Binder mutations against small ribosomal subunit protein uS15c

The target is small ribosomal subunit protein uS15c, from rosids.

Target sequence: MVKNSFSSVISQEEKKENGGSVEFQVVSFTNKIRRLTSHLELHKKDYLSQRGLRKILGKRQRLLSYLSKKNKMRYKELINQLDIRESKTQ

Starting binder sequence: MTKREAERALRRAYRRLRRIRRRARRRRASPEVLRRLAKAANDLDWAEMVAEIIYDDDDTPLSPEEVAGHRRRLRSLWAQFDEIWRRLQ

Modelled complex:
Amino acid sequence: MVKNSFSSVISQEEKKENGGSVEFQVVSFTNKIRRLTSHLELHKKDYLSQRGLRKILGKRQRLLSYLSKKNKMRYKELINQLDIRESKTQ
Amino acid sequence: MTKREAERALRRAYRRLRRIRRRARRRRASPEVLRRLAKAANDLDWAEMVAEIIYDDDDTPLSPEEVAGHRRRLRSLWAQFDEIWRRLQ
Repeated sequence: MVKNSFSSVISQEEKKENGGSVEFQVVSFTNKIRRLTSHLELHKKDYLSQRGLRKILGKRQRLLSYLSKKNKMRYKELINQLDIRESKTQ
Repeated sequence: MTKREAERALRRAYRRLRRIRRRARRRRASPEVLRRLAKAANDLDWAEMVAEIIYDDDDTPLSPEEVAGHRRRLRSLWAQFDEIWRRLQ
């Protein structure tokens, strides 16, 4: 079970429906992505962590794509709150 | 290195860390020892996070370089544990 400091960021909407929402998963992946990215700036030969970063980036992108098709408002709110750069509008 | 081997190594490392933390509290470890302990705990958390991501649904085998890197990380962690333990003697 993960103790997540970001639970209050999404908890108002999550609390009403379920605790395992798409937004919760995206927050979790984003935390791990930022840890991996910061590490790899200083340890460029850590190939195992590079593989992990590529894998979790793909997982997050799939969730974001799903959310953008199902609910554009929730998608935009989440990206803005997490400061995630939108790669493409199409 | 297999998923089971990685999980076993992580469980062993967490057991060791708990023992070190308990001794550090009883011995009122110095700020320097506490900083080393915090670093070692962070390195273990990192190793666990990466292993969880890598071994989640791994159909692609790890390269020899990736395996060697993981083993180096574990060896470094155990060296840190041993150093901290010695400072608590």

All structures and outcomes here are computed predictions about the binding interface, not measurements.

Step 1. Is the variant with Trp46→Gly, in binder helix 2, predicted to bind more tightly than the reference, meaning the best design so far (here the starting binder)? Result: No, less tightly. Trp46 rests against target Arg35, Leu36 and His39 and hydrogen-bonds to Ser49. Glycine has no side chain to do either, and the variant cannot be placed reliably on the target, suggesting that this design depends on those contacts.

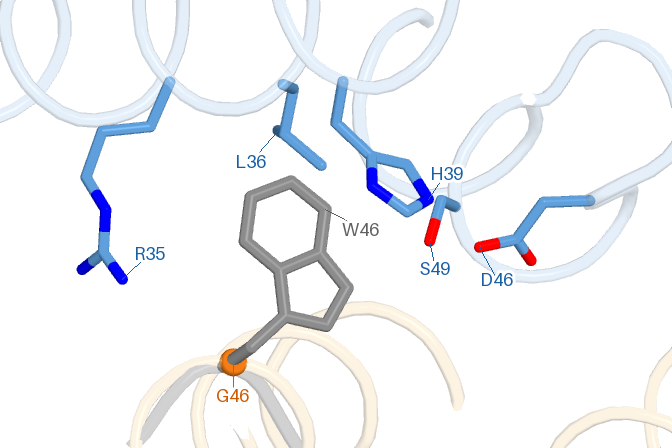
Trp46→Gly, overlaid on the reference pose near target Arg35, Leu36, His39 and Ser49, with the old side chain gray, the new one orange and target residues blue. Only one of the repeated predictions is pictured each time, with dashes for its possible hydrogen bonds; the text counts only contacts that most of the models share.

Step 2. Does Leu62→Asp, in the binder loop between helices 2 and 3, give the target a stronger predicted partner? Result: No, a weaker one. Leu62 lies against target Leu48 and Arg51, whereas the aspartate variant has no convincing bound arrangement. A short, charged side chain probably covers Leu48 poorly, even with an arginine nearby.

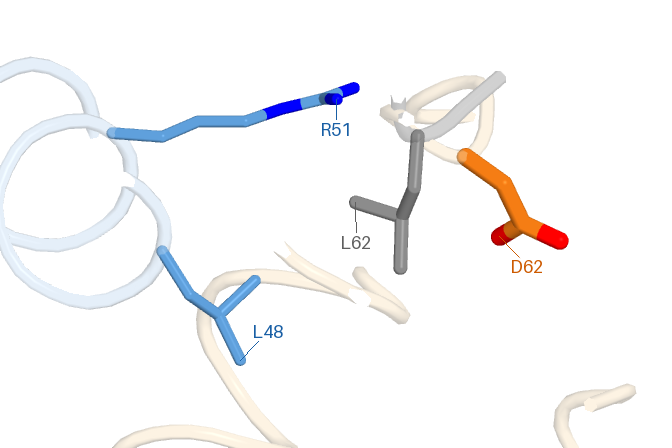
Leu62→Asp, overlaid on the reference pose beside target Leu48 and Arg51.

Step 3. What is Ile54→Ala, in binder helix 2, expected to do to binding? Result: Likely diminish it. Ile54 also touches target Leu48 and Arg51, and with alanine the binder's placement becomes uncertain. A lone methyl group presumably cannot fill the space that isoleucine occupies.

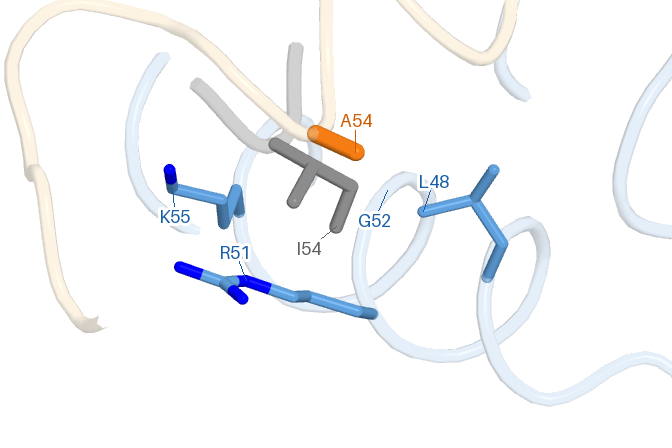
Ile54→Ala beside target Leu48, Arg51, Gly52 and Lys55.

Step 4. Does the loop mutation Leu62→Pro make the modelled binder hold more tightly than the reference? Result: No, less tightly. Leucine's contacts with target Leu48 and Arg51 give way to an unreliable model of the complex. Proline is nonpolar but shorter, and it restricts the backbone, so leucine's reach or the loop's shape may matter here.

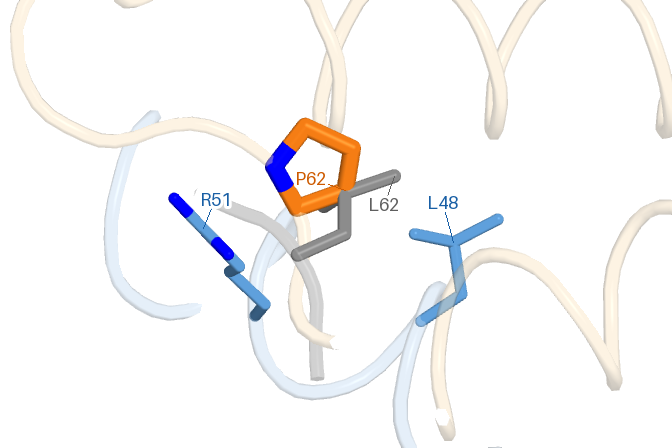
Leu62→Pro, overlaid on the reference pose beside target Leu48 and Arg51.

Step 5. Is Val50→Gly, in binder helix 2, predicted to give the target a stronger partner? Result: No, a weaker one. Val50 sits against target Leu48, and without its side chain no dependable bound structure emerges. The cause could be lost hydrophobic contact, a more flexible helix, or both.

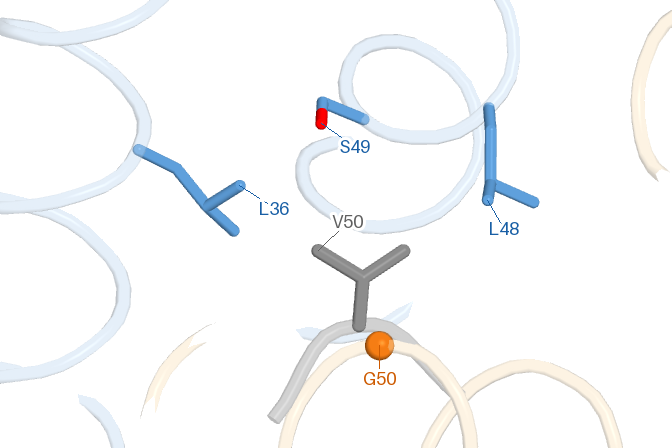
Val50→Gly near target Leu36, Leu48 and Ser49.

Step 6. What is Glu65→Phe, in binder helix 3, expected to do to binding? Result: Likely nothing. Both side chains lean on target Tyr47, and an aromatic ring apparently adds little to the contact that glutamate already provides. The starting binder remains the reference.

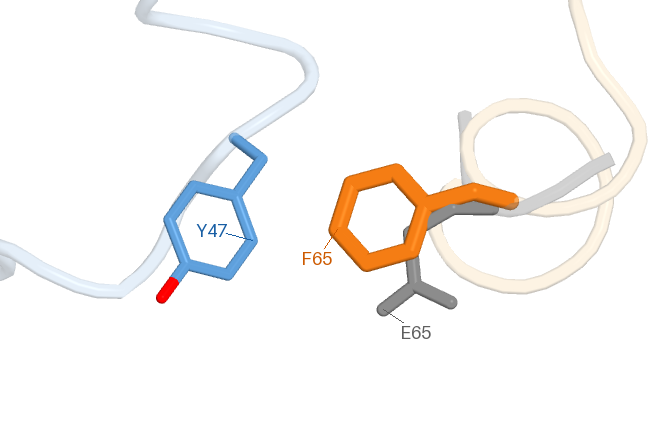
Glu65→Phe beside target Tyr47, with the earlier binder overlaid on the variant's pose.

Step 7. Is the variant with Asp57→Glu, in the binder loop, predicted to bind more tightly than the reference? Result: Yes, more tightly. Asp57 forms a salt bridge with target Lys55, while glutamate, one carbon longer with the same charge, makes no lasting contact with the target. The contacts do not explain the gain. Glu57 is carried forward in the new reference.

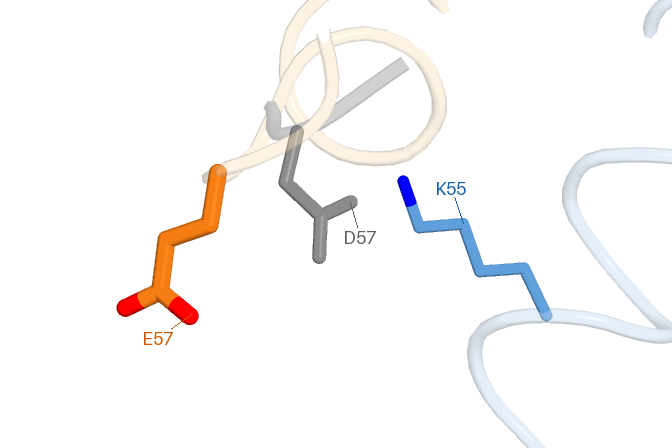
Asp57→Glu near target Lys55.

Step 8. Does Glu66→Tyr, in binder helix 3, give the target a stronger predicted partner? Result: No, a far weaker one. Glu66 fits against target Leu48 and Arg51 and forms a salt bridge with the latter. The tyrosine variant cannot be positioned with confidence, plausibly because it both removes the charge and crowds the site with a ring.

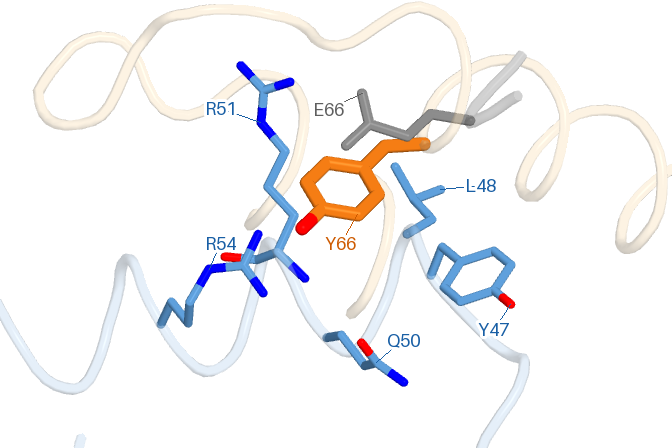
Glu66→Tyr, overlaid on the reference pose near target Tyr47, Leu48, Arg51 and Arg54.

Step 9. What is Gly69→Ser, in binder helix 3, expected to do to binding? Result: Likely enhance it. Gly69 has no consistent target contact, but serine hydrogen-bonds to target Asp46. Binder Glu65 also gains contact with target Tyr47, and binder Glu66 a salt bridge with target Arg54. The small polar side chain may help seat this helix. Ser69 joins Glu57 in the reference.

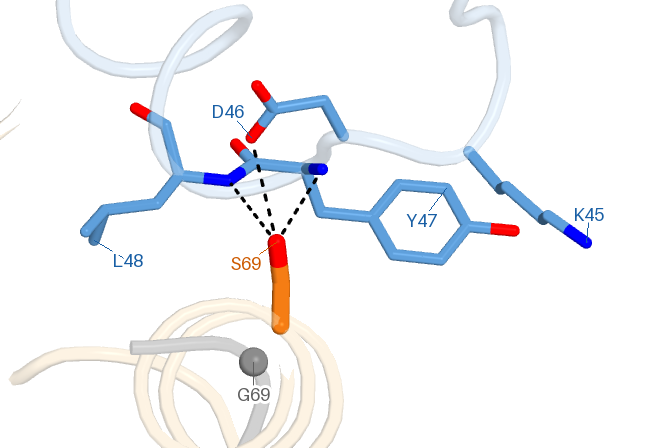
Gly69→Ser near target Lys45, Asp46, Tyr47 and Leu48.

Step 10. Is the variant with Arg73→Lys, in binder helix 3, predicted to bind more tightly than the reference? Result: No, about as tightly. Arg73 makes a salt bridge with target Asp46 and a hydrogen bond to Ser49. Lysine lies against Asp46 and keeps the bridge, although the Ser49 bond disappears, as does a backbone hydrogen bond between binder Asp56 and target Lys55. The charge pair seems to be what counts most. Arg73 stays.

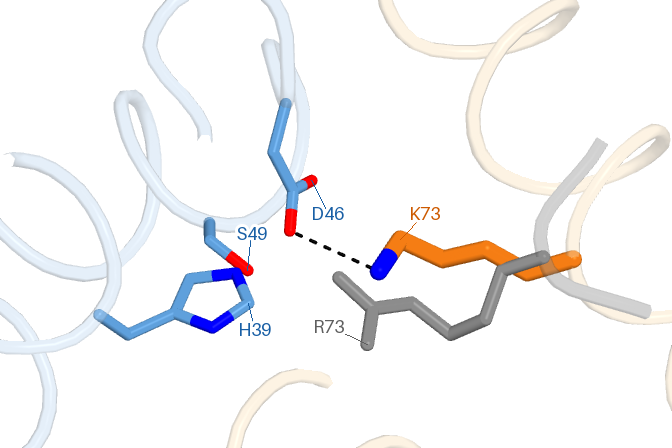
Arg73→Lys near target His39, Asp46 and Ser49.

Step 11. Does the loop mutation Thr60→Gln give the target a stronger predicted partner? Result: No, a weaker one. Both residues make a backbone hydrogen bond with target Arg51, but only threonine also nestles against it. Binder Ile54 gains contact with target Gly52, while binder Asp56 loses its backbone bond with target Lys55. The compact, branched threonine may fit this loop better.

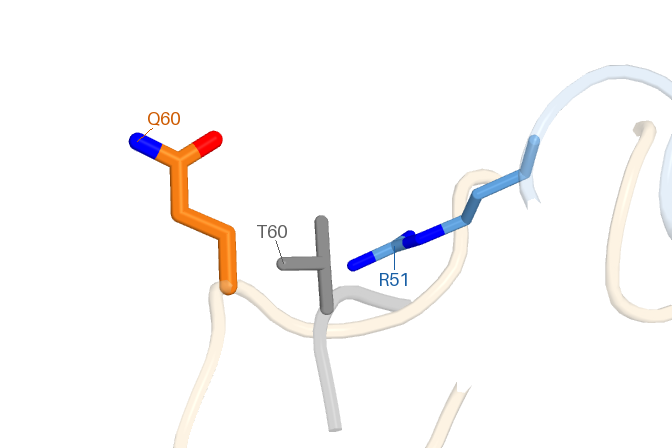
Thr60→Gln beside target Arg51.

Step 12. What is Pro61→Trp, in the same loop, expected to do to binding? Result: Likely diminish it. Position 61 keeps its backbone hydrogen bond with target Arg51, but binder Thr60 loses its own. Binder Asp56 trades its backbone bond with target Lys55 for a salt bridge, and binder Glu66 loses its bridge to target Arg54. Proline's rigidity probably helps keep its neighbors aligned.

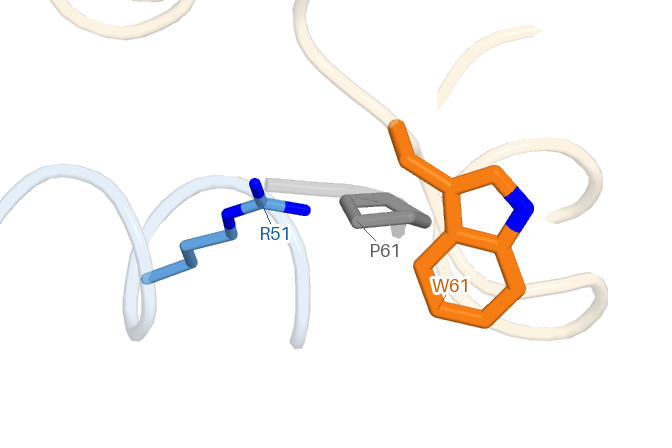
Pro61→Trp beside target Arg51.

Step 13. Does Ser69→Tyr, in helix 3, make the modelled binder hold more tightly than the reference? Result: No, far less tightly. Tyrosine presses against target Lys45 and Asp46 in place of serine's hydrogen bond to Asp46, and the salt bridge from binder Glu66 to target Arg54 is lost. Both residues carry a hydroxyl, so the ring's bulk is the likely problem.

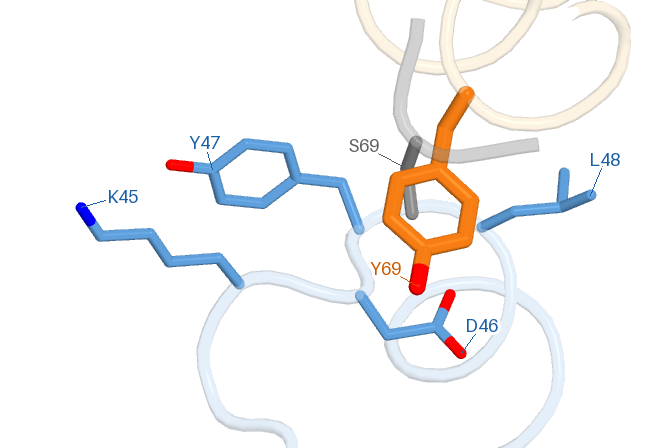
Ser69→Tyr near target Lys45, Asp46, Tyr47 and Leu48.

Step 14. Is Ile53→Leu, in binder helix 2, predicted to give the target a stronger partner? Result: No, a weaker one. Ile53 touches target Gly52, Lys55 and Ile56, whereas leucine reaches only Gly52 and Ile56. Backbone hydrogen bonds with Lys55 vanish at binder positions 53, 54 and 56. The two side chains are equal in size, which suggests that isoleucine's branching helps position that lysine.

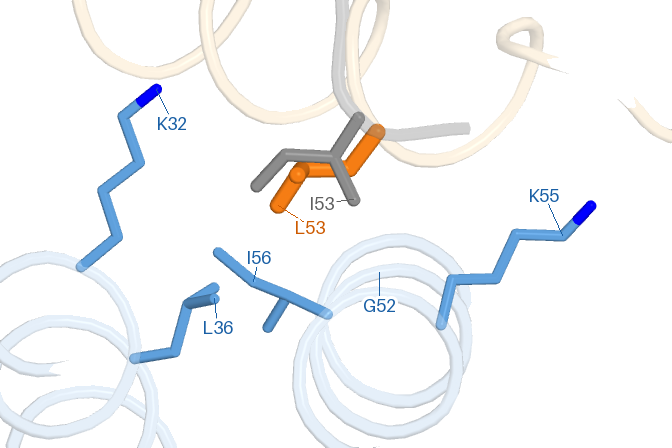
Ile53→Leu near target Gly52, Lys55 and Ile56.

Step 15. What is the loop mutation Leu62→Glu expected to do to binding? Result: Likely diminish it greatly. Leucine covers target Leu48 and Arg51, while glutamate yields no trustworthy bound model. Aspartate, proline and glutamate all fall short here, consistent with a need for a nonpolar side chain of leucine's reach.

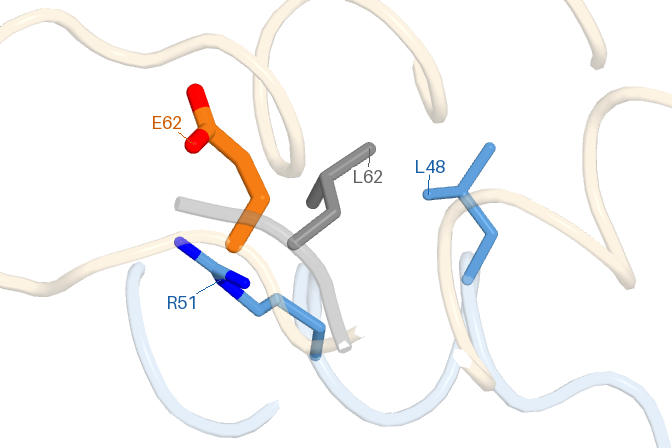
Leu62→Glu, overlaid on the reference pose beside target Leu48 and Arg51.

Step 16. With Glu57 and Ser69 present, is the variant with Trp46→Gly in binder helix 2 predicted to bind more tightly than the reference? Result: Yes, far more tightly. Tryptophan's contacts with target Arg35, Leu36, His39 and Ser49 go, and glycine only grazes Arg35. However, binder Asn42 gains two hydrogen bonds with Arg35, one involving backbone. Binder Ser69 now rests against target Asp46 without hydrogen-bonding to it, and binder Glu66 loses its bridge to target Arg54. Removing the large ring may let the binder settle differently once it has support elsewhere, which would account for the contrast with step 1. Gly46 enters the reference.

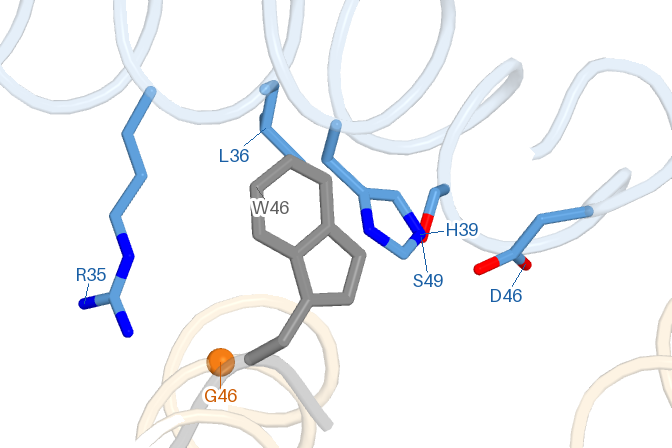
Trp46→Gly near target Arg35, Leu36, His39, Asp46 and Ser49.

Step 17. Does Glu57→Asp, restoring the original loop residue, give the target a stronger predicted partner? Result: No, an equivalent one. Glu57 has no persistent target contact. Aspartate regains the salt bridge with target Lys55, and binder Thr60 gains contact with target Arg51, without a clear benefit, so Glu57 stays. This variant differs from that of step 1 only by Ser69, which points to serine as what makes Gly46 workable.

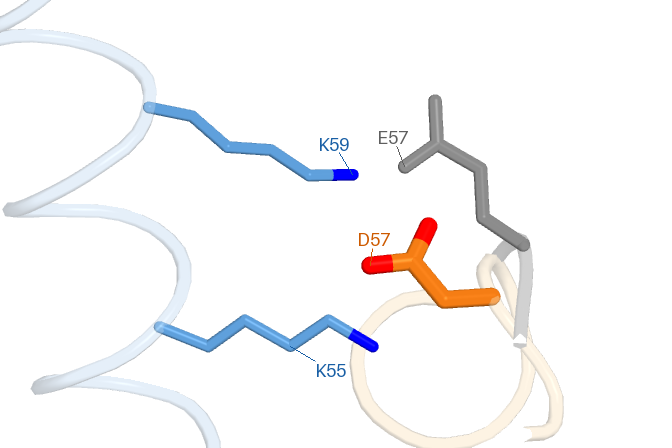
Glu57→Asp near target Lys55 and Lys59.

Step 18. What is Arg73→Tyr, in binder helix 3, expected to do to binding? Result: Likely diminish it greatly. Arginine pairs with target Asp46 and hydrogen-bonds to Ser49, whereas tyrosine leaves the bound arrangement in doubt. Since lysine is tolerated in step 10, the missing positive charge is a plausible cause, though the ring's shape may contribute.

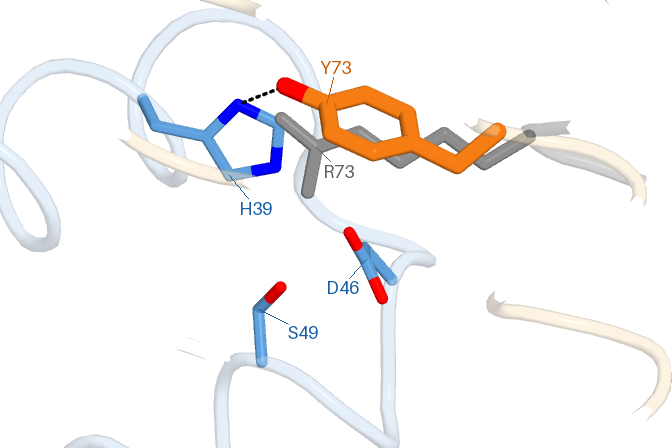
Arg73→Tyr, overlaid on the reference pose near target His39, Asp46 and Ser49.

Step 19. Is the variant with Asn42→Asp, in binder helix 2, predicted to bind more tightly than the reference? Result: No, about as tightly. The backbone hydrogen bond with target Arg35 persists, and the other hydrogen bond becomes a salt bridge. The cost of drawing a charge out of water may offset the added attraction. Asn42 stays.

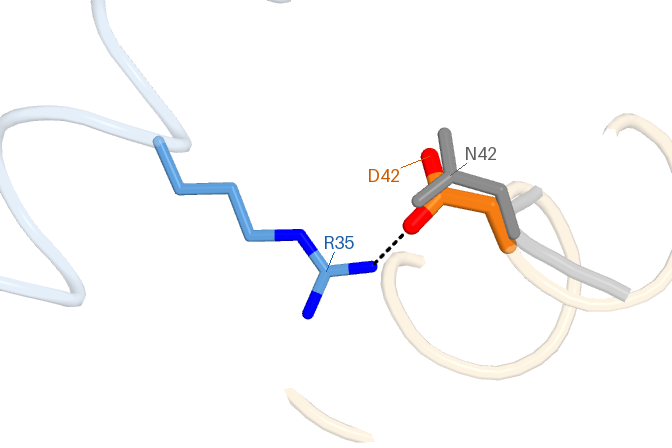
Asn42→Asp beside target Arg35.

The best design overall is that of step 16, Trp46→Gly + Asp57→Glu + Gly69→Ser. It ranks far above the starting binder in predicted binding, and its interface is modelled with confidence.

Final binder sequence: MTKREAERALRRAYRRLRRIRRRARRRRASPEVLRRLAKAANDLDGAEMVAEIIYDEDDTPLSPEEVASHRRRLRSLWAQFDEIWRRLQ

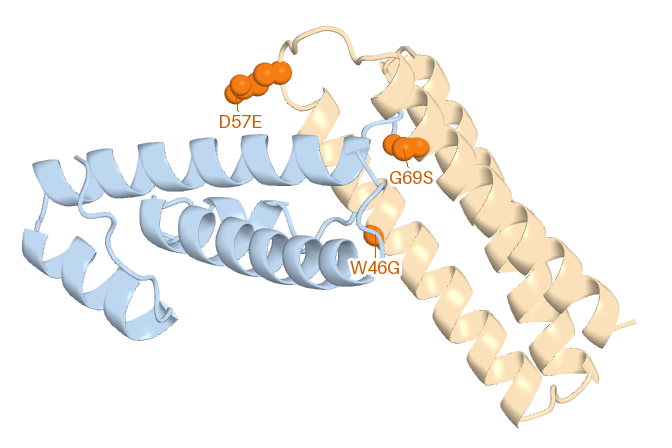
The whole final complex, with the target pale blue, the binder pale orange and the changes Trp46→Gly + Asp57→Glu + Gly69→Ser marked by orange spheres.

For this target, the predictions favor a hydrophobic center bordered by complementary charges. Binder Val50, Ile54 and Leu62 gather around target Leu48 and appear to need substantial nonpolar side chains, while position 53 prefers isoleucine to leucine against target Gly52, Lys55 and Ile56. Around them, the favored choices are glutamate at binder position 66 for target Arg51, and arginine or lysine at 73 for target Asp46. Either asparagine or aspartate at 42 serves target Arg35. In the binder loop, Thr60 and Pro61 seem to support the backbone hydrogen bonds with target Arg51 and Lys55.

The predictions also favor a small polar residue, serine, at binder position 69, and glycine at 46 provided that serine is present. They disfavor shrinking positions 50 or 54, putting an acid or proline at 62, glutamine at 60 or tryptophan at 61, and placing tyrosine at 66, 69 or 73. An extra salt bridge at 42 or 57 adds no clear predicted benefit to the final design, so preserving the fit around target Leu48 and Arg51 appears to matter more than adding charge pairs.